A nanobody against pyridoxamine 5'-phosphate oxidase, substitution by substitution

An aspartate in a loop of the target, pyridoxamine 5'-phosphate oxidase from an unclassified Frigoribacterium, lay where the CDR2 and CDR3 loops of the starting nanobody converged. Every complex described here was modeled and every binding outcome predicted, not measured.

Target sequence: MTRDDCWRQLRRGHFGRLAMGRGPSIEIFPINYTADGQTIFLRTSVGTKTALVGASPWVGFEIDGVDDGWTWSVVVKGPLRRLVTSADLEVASELDLRSAAPGTKDQLMSIDAVSVTGRRFRSLL

Starting nanobody, numbered sequentially along its chain: QVKLEESGGGSVQTGGSLRLTCAASGRTSDIKTMGWFRQAPGKEREFVSGINLIFGSTGYADSVKGRFTISRDNAKNTVDLQMNSLKPEDTAIYYCAAKEDSRRRYRAEYFDYWGQGTQVTVSS

Backbone model:
Amino acid sequence: MTRDDCWRQLRRGHFGRLAMGRGPSIEIFPINYTADGQTIFLRTSVGTKTALVGASPWVGFEIDGVDDGWTWSVVVKGPLRRLVTSADLEVASELDLRSAAPGTKDQLMSIDAVSVTGRRFRSLL
Amino acid sequence: QVKLEESGGGSVQTGGSLRLTCAASGRTSDIKTMGWFRQAPGKEREFVSGINLIFGSTGYADSVKGRFTISRDNAKNTVDLQMNSLKPEDTAIYYCAAKEDSRRRYRAEYFDYWGQGTQVTVSS
Repeated sequence: MTRDDCWRQLRRGHFGRLAMGRGPSIEIFPINYTADGQTIFLRTSVGTKTALVGASPWVGFEIDGVDDGWTWSVVVKGPLRRLVTSADLEVASELDLRSAAPGTKDQLMSIDAVSVTGRRFRSLL
Repeated sequence: QVKLEESGGGSVQTGGSLRLTCAASGRTSDIKTMGWFRQAPGKEREFVSGINLIFGSTGYADSVKGRFTISRDNAKNTVDLQMNSLKPEDTAIYYCAAKEDSRRRYRAEYFDYWGQGTQVTVSS
């Protein structure tokens, strides 16, 4: 898959898997997202605080699907950070990440897509 | 291929209420936003309300704020518009619409899929 193919799939989708290290283990979290530019934007509950303990840890983010008999997968790698500046929150608002409902207390985060790789295989099923 | 079907339209007196429902079917996994537009005779189609299906944020036209409420039912794959305190100027054909773009953009040109519309008539 070309870089443009990968970003087309990332911009089309809304659900993926976030992978991060925790000491000797790897955690995988299902998570909703939106893609803009070269950045993956996420909203998580307060209970997903492990990504916030250290400096911007490198993470993996994966999406996949099947289109017209083709199985495809896209993997993004890069640093995960919290969205805290006024500029960050303005972008999040434009991307509808922020809830209008009172009392919603979610963490806004992004992944800078330093590495984007895609693979495609003809489905034989 | 996404199919949108509206229901719940009808006639009511000024001050009355109606609840519109839009049922989405087909390849709905790519839909990020659903909303309602309306068109009165001789007028352009205008935005009424929208909801982001991923993050739950909502938007309303100024003319309906405080009177209309948009909501979603994940179990039924439906989006509802509760219309309270209806006025004669709310009389229109109401269209359900959906888009694959998750940005907060409610102009009709950004919506990819449209229902056939349902008539709402508010008498004095």

That aspartate, target D96, lay against binder N52 and F55, hydrogen-bonded with S57 and formed a salt bridge with R104. Binder F55 also rested on target N32, Y33, T34, R43 and L97. Elsewhere, binder D30 paired with target R12, and binder R103 with target D36. Each variant was made from the baseline, meaning the best design so far, and compared with it.

Carrying F55Y+R104S, the binder was predicted to bind worse than the baseline. The phenylalanine gained a hydroxyl in a closely packed spot, and serine removed the charge that had paired with target D96. The variant could not be placed reliably on the target, and either substitution may have been responsible.

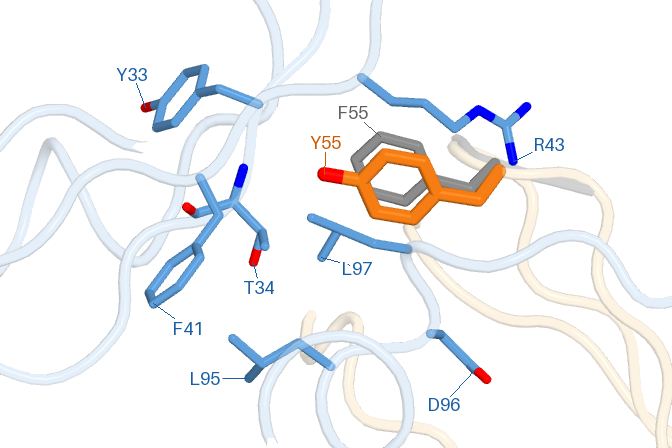
F55Y is overlaid on the earlier pose, with the old side chain gray, the new one orange and target residues, including Y33, R43 and L97, blue. Throughout, dashed lines are the polar contacts of just the one model drawn; a bond that most other predictions lack is treated as absent in the text.

When R104T went into the binder, predicted affinity fell. Arginine had paired with target D96 while its backbone hydrogen-bonded to that of target E94. No dependable pose emerged, but a short, branched threonine plausibly could not reach across this acidic patch. The starting design remained the baseline.

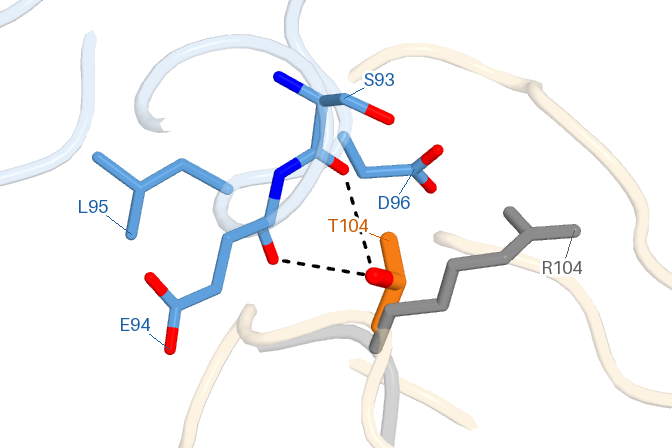
R104T is shown with target S93, E94, L95 and D96.

The computed outcome for R104H, relative to the baseline, was a gain. Histidine gave up the salt bridge to target D96 but kept a backbone hydrogen bond to target E94, which binder R105 and R107 now also engaged. Binder R103 packed against target D36, although binder K32 and S57 lost contacts with target H14 and D96, respectively. Arginine was therefore dispensable here, perhaps because histidine let CDR3 settle more favorably. R104H was carried forward.

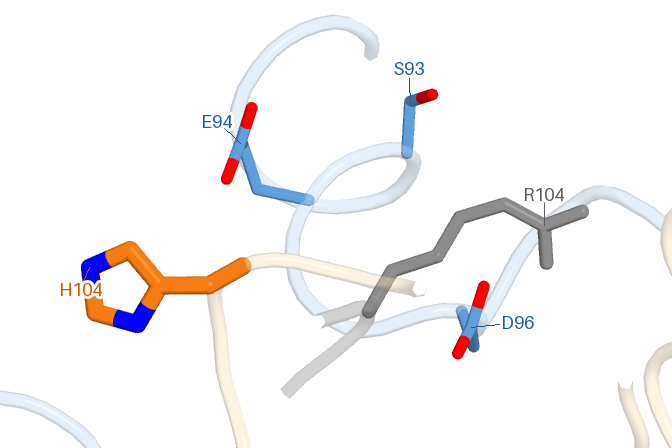
R104H is shown with target S93, E94 and D96.

D30Y+F55W seemed to enhance affinity in the model. Binder Y30 lay against target R12 in place of the salt bridge, as aromatic rings often do with arginine. Binder W55 kept most of the phenylalanine's contacts, added packing with target L42 and D96, and hydrogen-bonded to target T34. The larger ring may have filled the site better, though neither substitution was tested alone. Both were kept, despite lost links from binder I54 to target N32 and binder R107 to target E94.

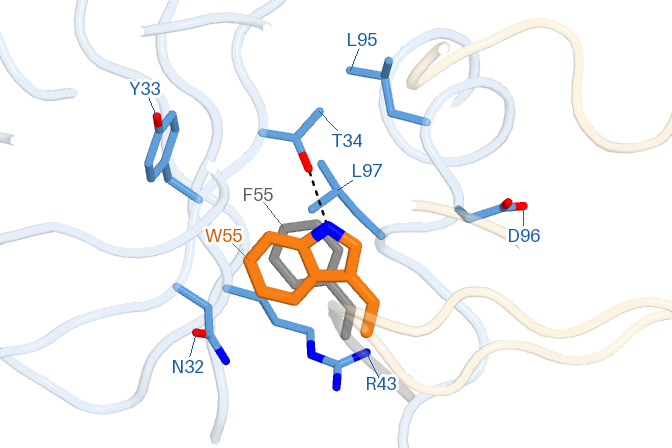
F55W is shown with target N32, Y33, T34, R43, D96 and L97.

The S57R variant was predicted to bind more strongly than the baseline. Serine had by then been hydrogen-bonding to the backbone of target D96 and R98. Arginine reached the backbone of target S93 and formed a salt bridge with D96, a pairing that binder R105 gave up. Binder H104 also gained contacts with target E94 and D96. A long, positive side chain apparently suited this acidic stretch, and S57R joined the baseline.

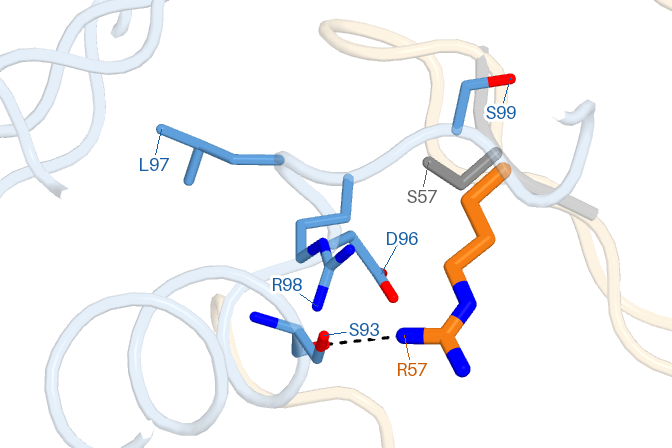
S57R is shown with target S93, D96 and R98.

S102V lowered the binder's predicted affinity. Serine had only grazed the target, whereas valine packed against target T34. Meanwhile, binder H104 lost its hydrogen bonds to target E94 and D96 and its packing against E94. The added bulk may have nudged CDR3 away from more valuable contacts, and serine stayed.

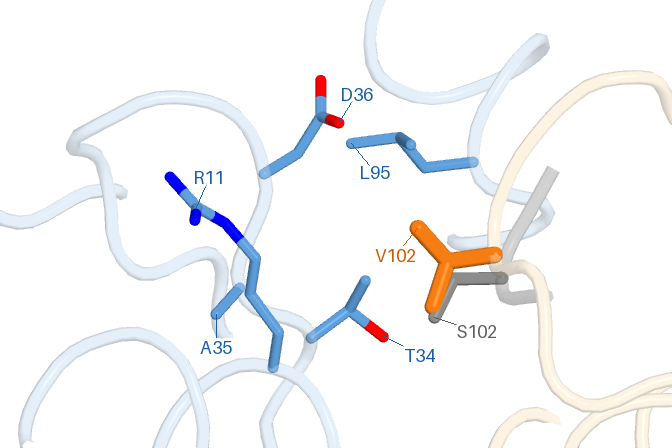
S102V is shown with target R11, T34, D36 and L95.

Carrying H104Y, the binder was expected to bind far worse than the baseline. Tyrosine preserved the backbone bond to target E94 and still touched D96, but lost histidine's packing against E94 and hydrogen bond to D96. An aromatic ring alone seemed insufficient, and histidine's smaller size and ring nitrogens probably mattered.

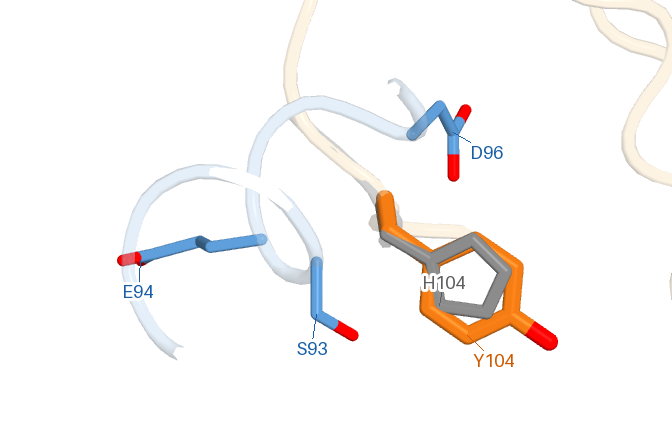
H104Y is shown with target S93, E94 and D96.

When S29Q went into the binder, predicted affinity roughly held. Serine had sat at the fringe of the interface, near target R12 and H14. The variant gained a backbone hydrogen bond to H14, which apparently added little, and it was not adopted.

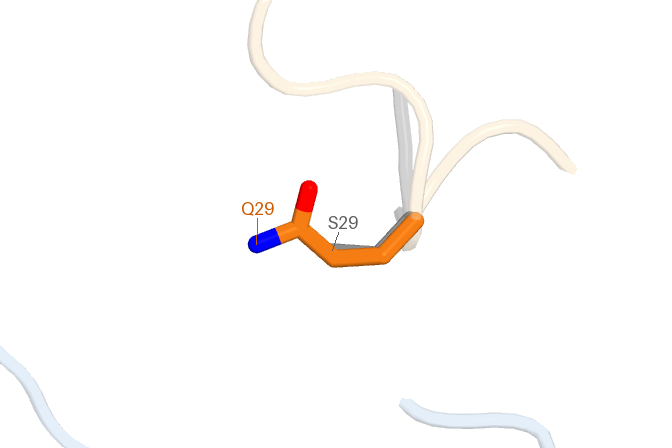
S29Q is shown with no target residue close enough to be drawn.

For H104G, the computed outcome against the baseline was a loss. Glycine scarcely reached target E94 and made none of histidine's hydrogen bonds, while binder R103 lost a salt bridge it had acquired with E94. Removing the side chain probably both emptied the site and loosened the loop. Histidine stayed.

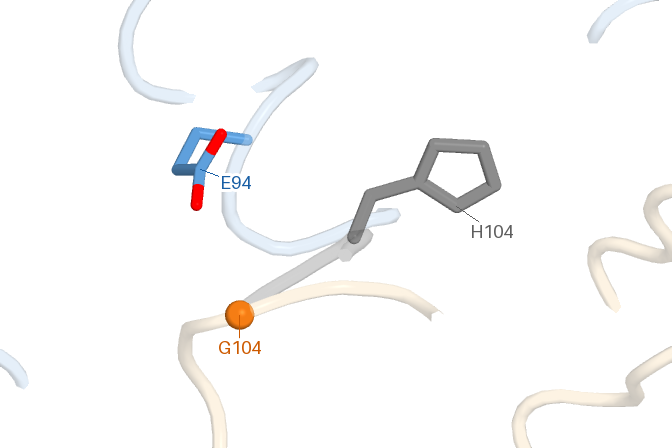
H104G is shown near target E94, with the old binder overlaid on the new pose.

R103F seemed to diminish modeled affinity sharply. Arginine had formed salt bridges with target D36 and E94, spanning a strand and a helix. The variant's pose was uncertain, but a nonpolar ring would offer those carboxylates no countercharge.

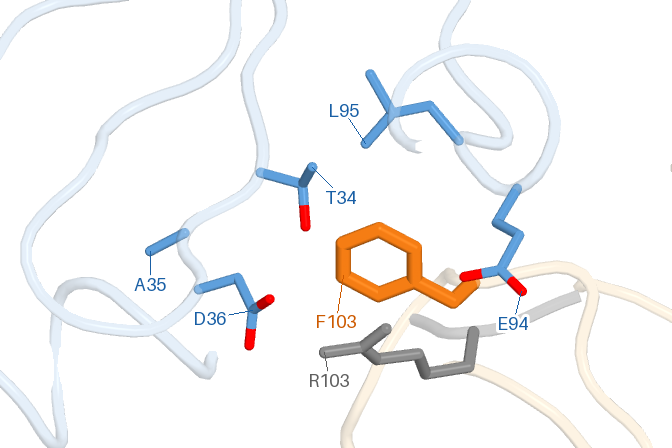
R103F is shown with target T34, D36, E94 and L95.

The R103Q variant was predicted to bind much less strongly than the baseline, and it too lacked a trustworthy pose. Glutamine can donate hydrogen bonds but is shorter than arginine and neutral. Taken with the phenylalanine result, this suggested that target D36 and E94 called for charge and reach, so arginine stayed.

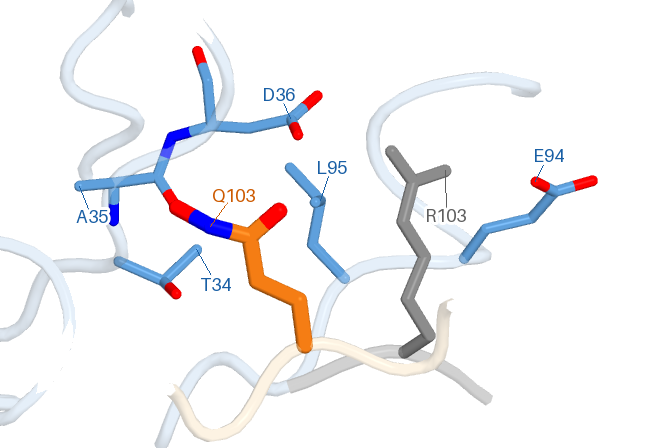
R103Q is shown with target T34, D36, E94 and L95.

In the binder, T33V lowered predicted affinity greatly. Both side chains merely brushed target D96, and the only contact lost was the packing of binder H104 against target E94. The contacts did not explain so large a penalty for exchanging a hydroxyl for a methyl.

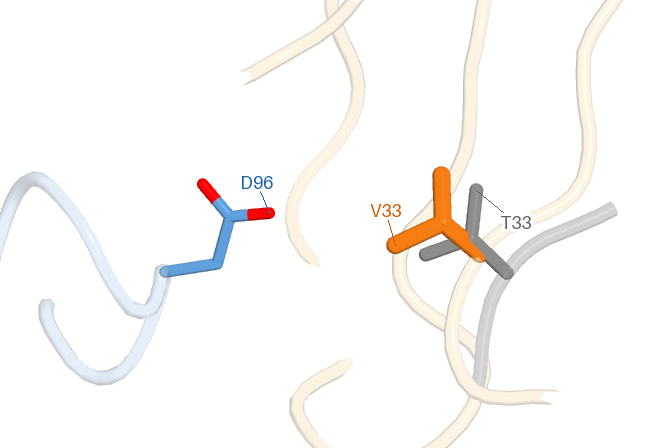
Binder T33V is shown with target D96.

Carrying Y30E+S102G, the binder was computed to bind worse than the baseline. Glutamate traded tyrosine's packing against target R12 for a salt bridge, while glycine, like serine, hardly met the target. Either the lost aromatic surface or a more flexible CDR3 could have been the cause.

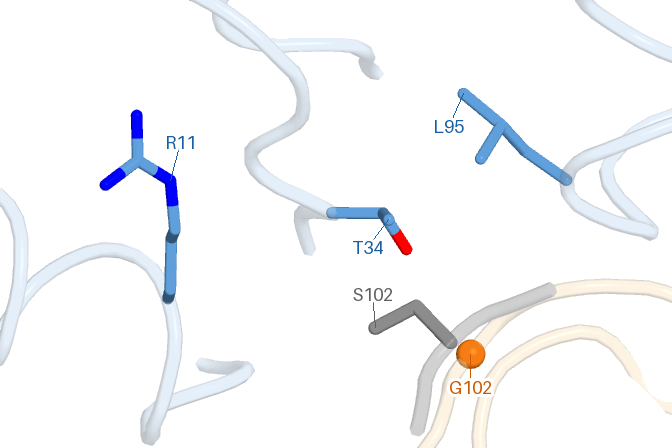
S102G is shown with target R11, T34 and L95.

When Y30V+R57G went into the binder, predicted affinity fell steeply. Valine made little contact with target R12, and glycine lost arginine's hold on target S93 and D96. Separate parts of the interface were trimmed at once, so the cost could not be apportioned.

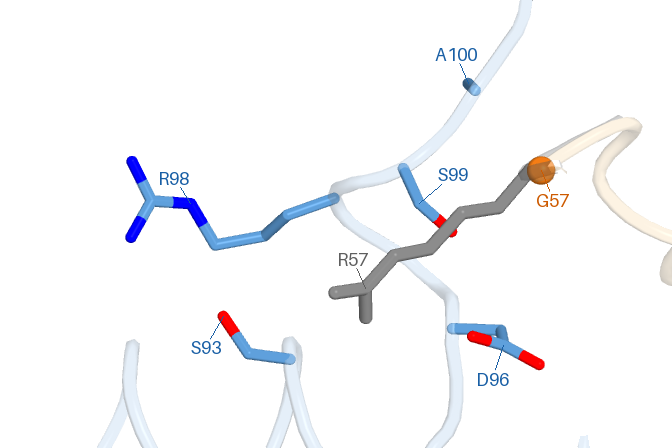
R57G is shown with target S93, D96, R98 and S99.

The predicted outcome for W55Y, against the baseline, was a large loss. Tryptophan had stretched from target N32, Y33, L42 and R43 across to D96 and L97, with a hydrogen bond to T34. Tyrosine could not be positioned with confidence, but it may have covered less surface or placed its hydroxyl unfavorably.

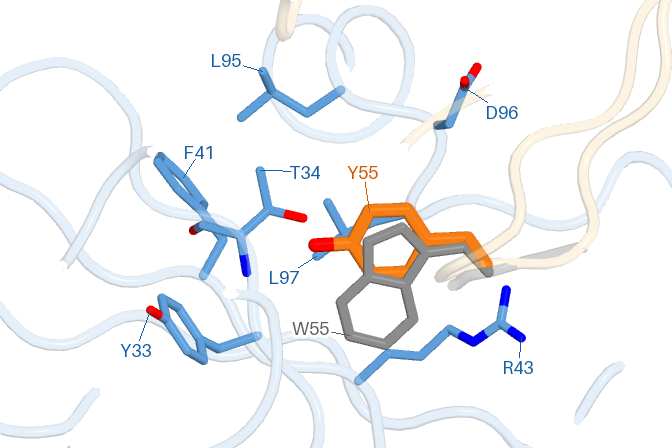
W55Y is overlaid on the earlier pose, with target Y33, T34, R43, D96 and L97.

The best design overall carried D30Y+F55W+S57R+R104H. It was predicted to bind far better than the starting nanobody, and its interface was modeled with confidence.

Final sequence: QVKLEESGGGSVQTGGSLRLTCAASGRTSYIKTMGWFRQAPGKEREFVSGINLIWGRTGYADSVKGRFTISRDNAKNTVDLQMNSLKPEDTAIYYCAAKEDSRHRYRAEYFDYWGQGTQVTVSS

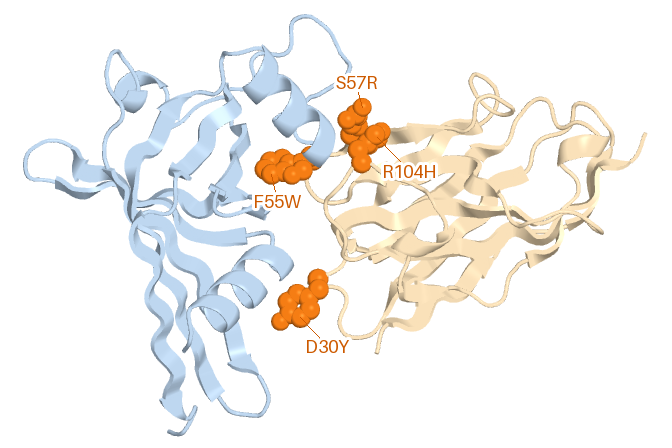
The final complex is shown with the target pale blue, the binder pale orange and the side chains that differ from the start as orange spheres.

The predictions favored a binder with a broad aromatic anchor and well-placed partners for the target's acidic residues. That meant tryptophan at binder position 55, against target Y33, R43 and L97; arginine at 57, for target D96; arginine at 103, between target D36 and E94; and histidine at 104, against target E94 and D96. Tyrosine at binder position 30, beside target R12, belonged to the favored combination, although its own contribution was never isolated. Within the binder, the predictions argued against tyrosine at 55, neutral replacements at 103, and tyrosine or small residues at 104. They also disfavored valine in place of binder T33 or S102, even though those small polar residues scarcely touched the target.